# A minibinder against a bacterial superoxide dismutase

The starting design was a 70-residue minibinder that laid three helices against a superoxide dismutase from a Solirubrobacterales bacterium. Measured binding data have no role here, as every structure and every outcome was computed.

Target sequence: MAGASVKVLAILRPRGASDVRAAIASHAVEELRALWQLYSQGTVREMYSPGGPGAILILETESPATAEALLEQLPLLANHVMALELIELRPFAALRMLFAEAGRD

Starting design: MSEKKVIIFEFDLDGERFEVEVEVSADVDEEEVRKVFKELIELIKEDEDLREYIKENPDSIEIYLEQIFN

Co-folded model of the target and the binder:
């Protein structure tokens, strides 16, 4: 019944203070190839540019750990050019518990 | 105020002509941008689904190159 997957927001940003543009350029084609594979497989559902260097991805995987393992294989993350932040996304309805009426339970 | 320059790229996918304007930092080596562009186009041409994606979203190439060089 529950072939559960989780929705994960991934934010990729350049590491540190060094100029990473040459490193990004040197991996650009292989990075796109790897991202396209994940997209074609349905693992990456949406891809966005944040207006500067980096990427915002929406994934559906079995766990956040699975998403991390797959994304760490991307050339820019594997070579430590980019840093990764992952946020598990849950349905908004889970937040209703924070607004439950006084005196319930 | 950042100094920028524009490079115009043209390419064909399945007989359809596309043109993208890529704004990059003025100090970027234009030959480096062309090298990455050429390699991207070769990748795109070899994958039917990627070709179709780019035909539906041609500004994706502009955005990707600007992420690298702008």

From the binder's helix 1, E39 and L40 rested against target V29, with L40 also reaching L32, while L43 spanned V29, L32 and R33. The target's W36 formed a hydrogen bond with binder loop residue D47 and met L50 and Y53 of helix 2. Binder Y53 also touched target Y39.

On binder helix 3, Y64 lay across target A28 and L32 and hydrogen-bonded to the A28 backbone. Binder Q67 sat against target S49 and bonded to the backbone of G52 and G54. Binder I68 covered target I24 and A25 and made a backbone hydrogen bond to R21, and binder F69 leaned on A25.

Each candidate carried edits to the binder and was compared with the reference, the best design up to that point.

## Helices 2 and 3 of the binder

The first candidate combined Y64V and Q67L in helix 3, and predicted affinity fell. The model could no longer place the binder reliably. Valine lacks the ring and hydroxyl that tyrosine presented to target A28 and L32, and leucine cannot reproduce glutamine's hydrogen bonds to the target's glycine loop. Either loss could have been responsible, and the starting design remained the reference.

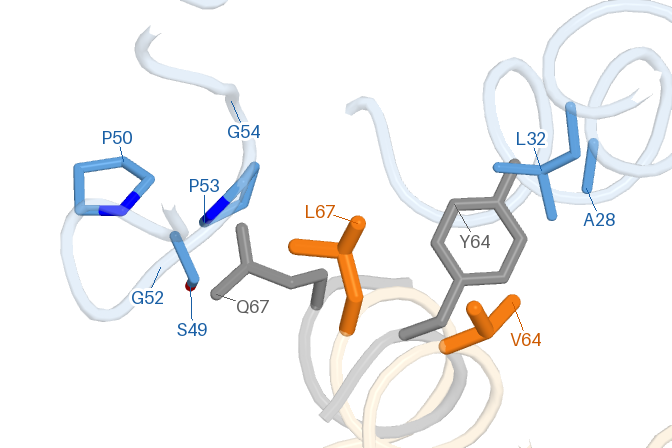
Binder edits Y64V and Q67L near target A28, L32 and the S49–G54 loop, with old side chains in gray, new ones in orange and target residues in blue. The close-ups each come from a single predicted structure, whose polar contacts are dashed; the text counts only contacts that most of the models share.

With L50F in helix 2, the modelled interface improved. Leucine had reached only target W36, whereas phenylalanine contacted both W36 and L32. The broader ring probably filled the nonpolar space between them more completely. Elsewhere, binder Q67 gained a hydrogen bond to target S49, and binder L43 lost touch with target V29. This candidate became the reference.

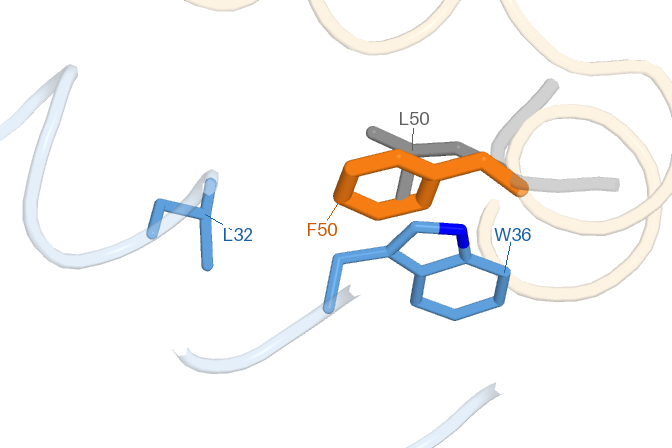
Binder edit L50F beside target L32 and W36.

Pairing the reversal F50L with I68L in helix 3 brought a large predicted loss. No dependable binding arrangement emerged, where F50 had covered target L32 and W36 and I68 had covered target I24 and A25. Because the starting design had docked with leucine at position 50, the differently branched side chain at 68 may have added to the damage. I68L was never tested against the reference alone.

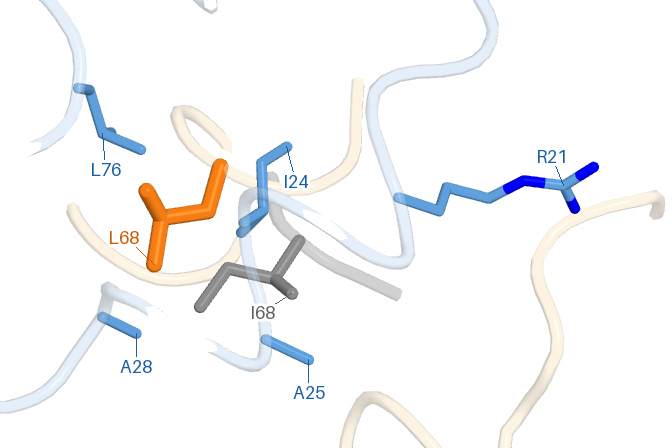
Binder edit I68L among target R21, I24, A25, A28 and L76.

## The polar edge near target R21 and S49

D27R, in a binder loop, was expected to reduce affinity. In the reference, the aspartate formed a salt bridge with target R21. The arginine found no lasting partner, and the hydrogen bond from binder S25 to R21 disappeared too. Placing a positive charge beside another positive charge plausibly turned attraction into repulsion.

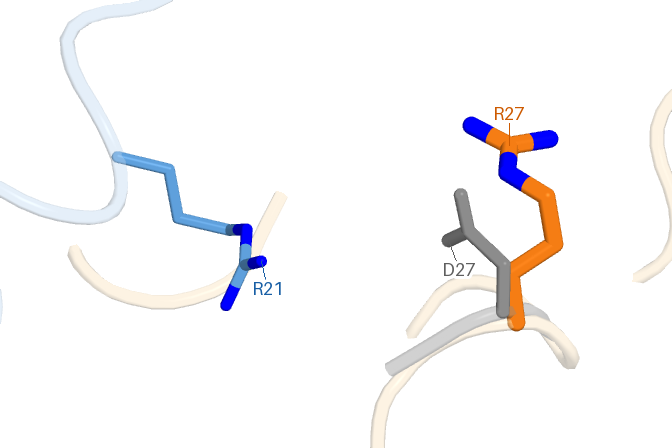
Binder edit D27R near target R21.

The edit N70A, at the binder's C-terminus, left predicted affinity essentially unchanged. Asparagine and alanine both only grazed target R21, so the amide seemed to contribute little. The reference kept N70.

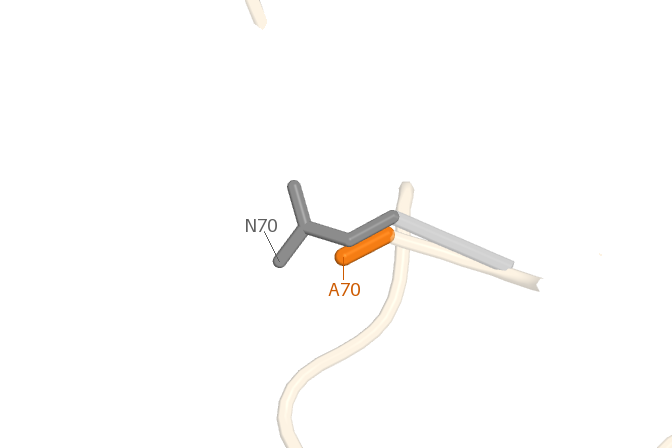
Binder edit N70A, with no target residue close enough to be drawn.

Predicted affinity fell with S25D in binder strand 2. The serine's hydrogen bond to target R21 became a salt bridge, and the backbone of binder F69 also bonded to R21, but binder Y64 lost its packing against target A28. The new polar contacts do not explain the decline. With binder D27 already pairing with R21, another acid may have offered too little to offset a shift elsewhere.

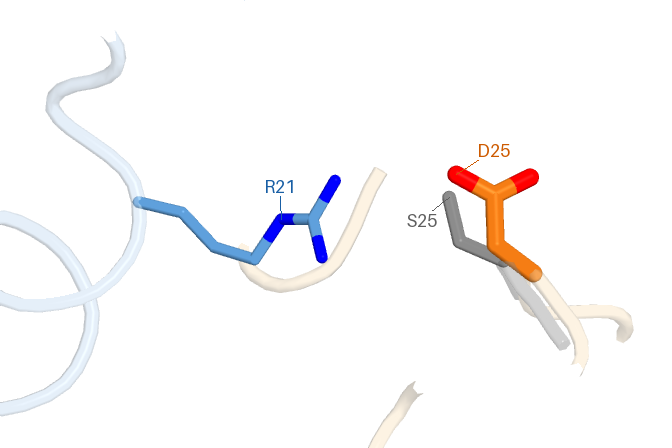
Binder edit S25D next to target R21.

Q67E, in helix 3, also gave a predicted loss. Glutamate kept the hydrogen bond to target S49 but lost those to the backbone of G52 and G54. Glutamine's amide can donate hydrogen bonds to backbone carbonyls and a charged glutamate cannot, which likely explains the difference. Binder S25 and D27 also let go of target R21.

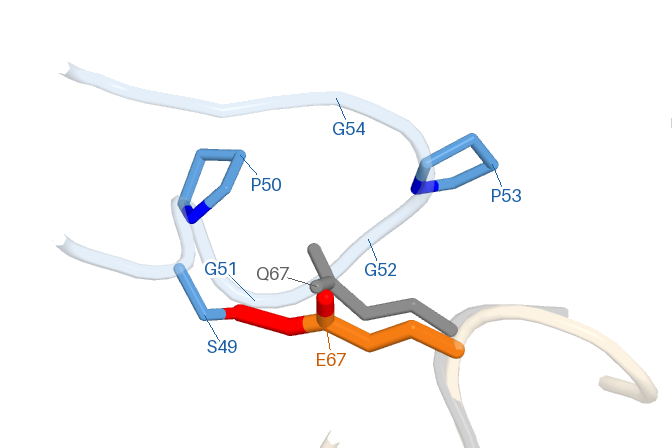
Binder edit Q67E against the target loop from S49 to G54.

## The target helix from A28 to Y39

When F50R was introduced in helix 2, the modelled interface deteriorated sharply. The phenylalanine had been seated on target L32 and W36, but with arginine the binder had no well-defined placement. Arginine can stack on tryptophan, yet here it would probably have had to bury a charge beside L32 and close to the target's own R33. Of the residues tried at this position, the large nonpolar ring fared best.

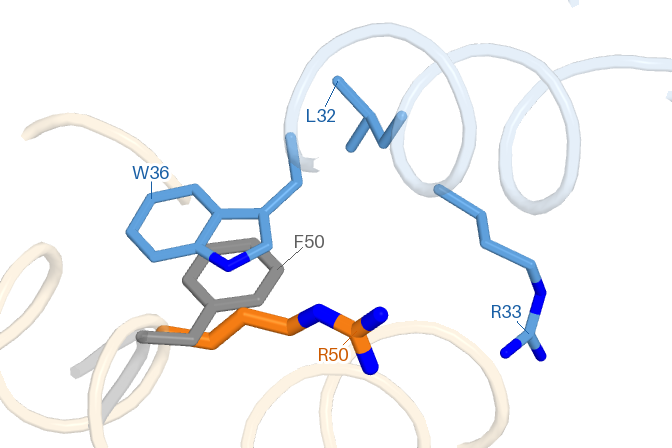
Binder edit F50R by target L32, R33 and W36.

E46L, in helix 1, was expected to reduce affinity. The glutamate had formed a salt bridge with target R33, and leucine made no persistent contact in its place. A hydrophobic side chain apparently had little to offer where the target presented a charged group.

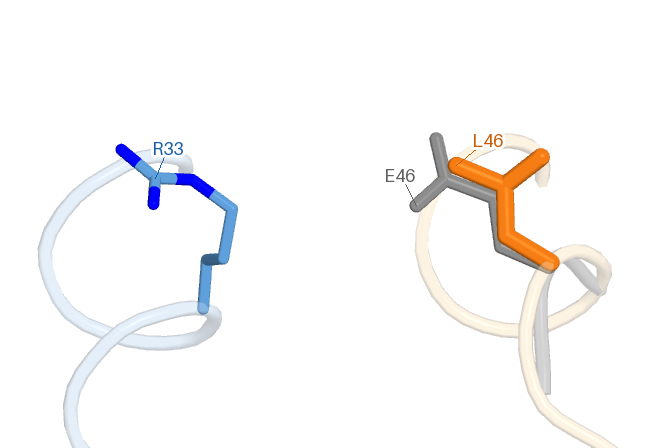
Binder edit E46L opposite target R33.

After I63H in helix 3, predicted affinity held about level. Both side chains merely brushed target S49, which suggests a peripheral position. Binder Q67 lost its hydrogen bond to the target's G52 backbone without an evident cost. The edit was not carried forward.

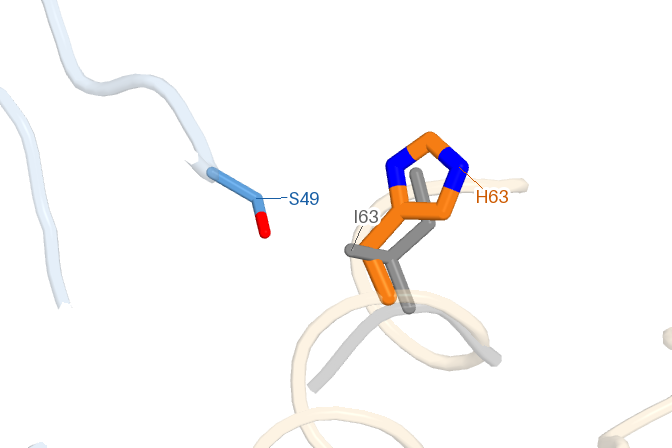
Binder edit I63H near target S49.

A predicted loss followed D49Y in helix 2. The aspartate had hardly reached target W36, while tyrosine settled against it, and binder L43 regained target V29. However, binder L40 came away from V29 and binder Y53 from target Y39. The added ring may have displaced existing packing, so a new contact was not a net benefit.

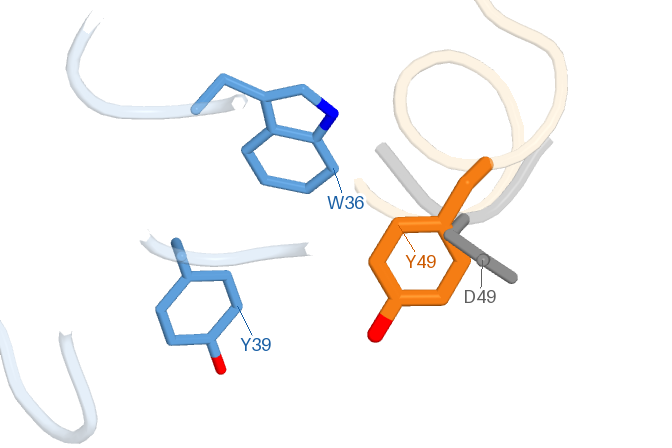
Binder edit D49Y near target W36 and Y39.

With E39I in helix 1, predicted affinity fell steeply. The glutamate had rested against target V29, and the isoleucine variant could not be docked with any certainty. The contacts do not explain this, since isoleucine would seem a natural partner for valine. Its branching close to the backbone may have suited the helix poorly, or the glutamate's charge may have mattered.

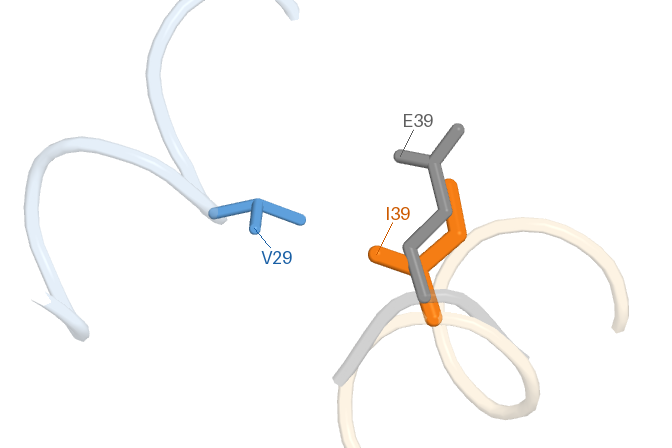
Binder edit E39I beside target V29.

V36L, also in helix 1, produced a large predicted gain. Valine had only skimmed target A28 and V29, whereas the longer leucine made firm contact with A28. An alanine leaves room above the target helix, and leucine probably filled it while also favoring the binder's own helix. Although binder L40 lost contact with target L32, this candidate became the reference.

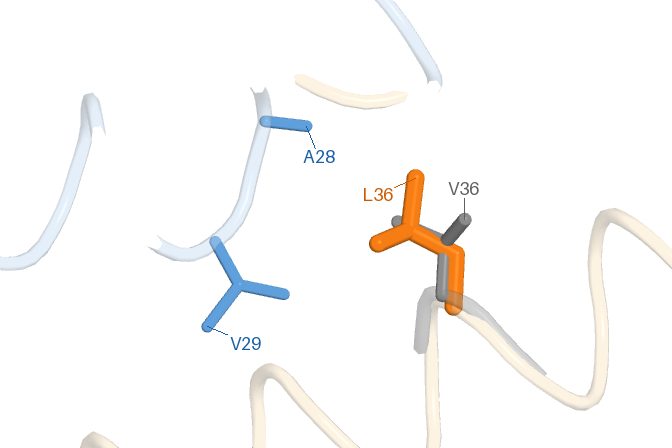
Binder edit V36L facing target A28 and V29.

## The binder's aromatic side chains

The next candidate joined F37A in helix 1 to F69Y in helix 3, and the modelled interface improved. Position 37 had no sustained target contact with either side chain, and tyrosine at 69 lay against target R21 and A25 just as phenylalanine had. Binder L40 recovered target L32, and binder Q67 gained packing against target S49. A small adjustment in how the binder sat might account for this, but neither edit could be credited separately. Both entered the reference.

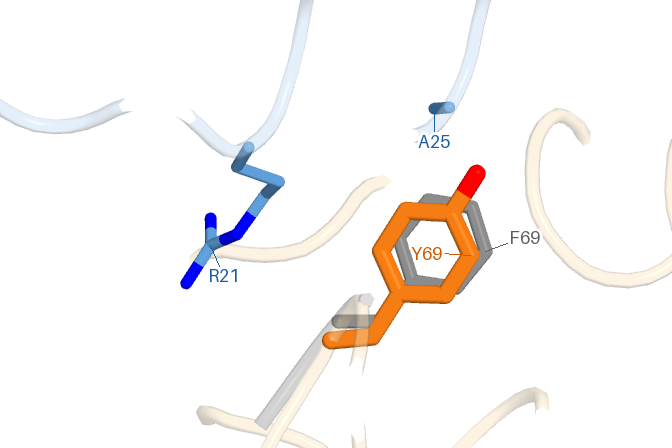
Binder edit F69Y against target R21 and A25.

S25D returned in strand 2, now with Y53F in helix 2, and there was no appreciable predicted gain or loss. Aspartate again replaced the hydrogen bond to target R21 with a salt bridge. Phenylalanine preserved the contacts with target W36 and Y39, suggesting that the ring mattered more than the hydroxyl, though opposing effects of the two edits could have cancelled. The reference stayed as it was.

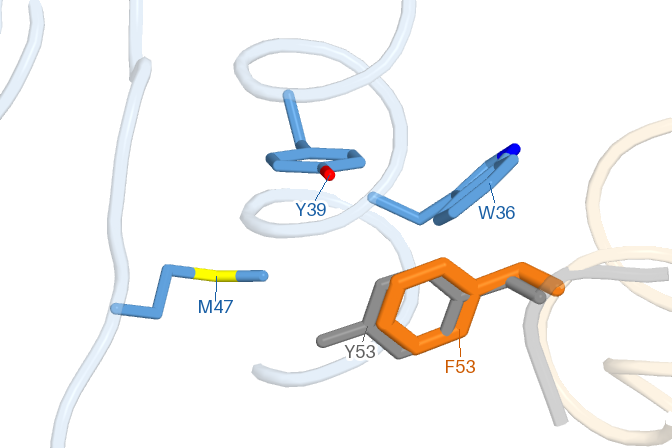
Binder edit Y53F near target W36, Y39 and M47.

For Y64F in helix 3, predicted affinity fell. Phenylalanine still lay against target A28 but lost the hydrogen bond to its backbone and the contact with L32. Binder L40 slipped off L32 as well. The hydroxyl appeared to hold the ring in position, a reading consistent with the earlier candidate containing Y64V. Tyrosine was retained.

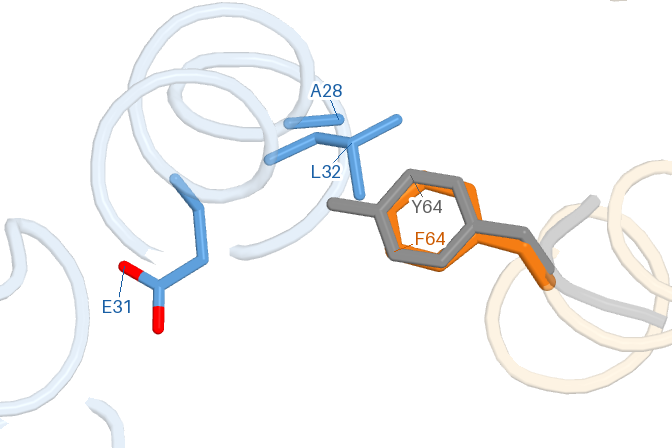
Binder edit Y64F by target A28, E31 and L32.

## The whole interface

The best design carried V36L, F37A, L50F and F69Y. Its interface was modelled with confidence and represented a large predicted gain over the start.

Final design: MSEKKVIIFEFDLDGERFEVEVEVSADVDEEEVRKLAKELIELIKEDEDFREYIKENPDSIEIYLEQIYN

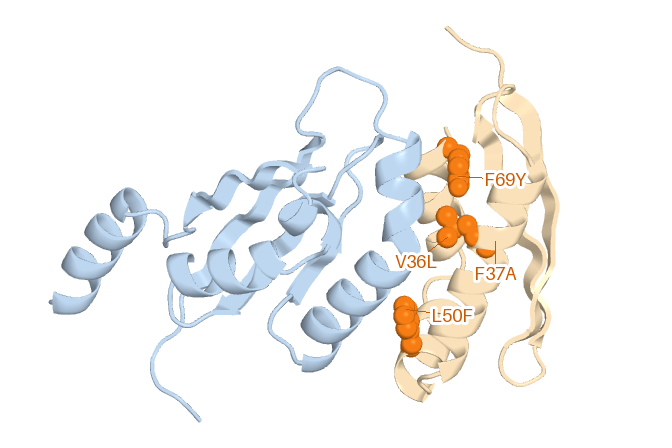
The final complex, with the target in pale blue, the binder in pale orange and side chains that differ from the start as orange spheres.

The predictions favored close nonpolar packing along the target helix. That meant leucine at binder position 36 over target A28, and phenylalanine at 50 across target L32 and W36. Binder L40 and L43, never edited, covered target V29, L32 and R33. An aromatic ring at binder 53 met target W36 and Y39, while binder I68 and Y69 covered target I24, A25 and R21.

Around this core, the predictions favored specific polar partners. These were tyrosine at binder 64 for the target's A28 backbone, glutamine at 67 for its S49–G54 loop, serine at 25 and aspartate at 27 for R21, and glutamate at 46 for R33. Binder D47, also unedited, kept its hydrogen bond to target W36. Binder positions 63 and 70 tolerated the substitutions tried.

The predictions argued against arginine at binder 27 or 50, against stripping the hydrogen-bonding or salt-bridging groups from 46, 64 or 67, and against tyrosine at 49. They also disfavored isoleucine at 39, even though E39 was not among the final design's contacts. An added acid at 25 brought no evident benefit, and a new contact was best judged together with what the rest of the interface lost.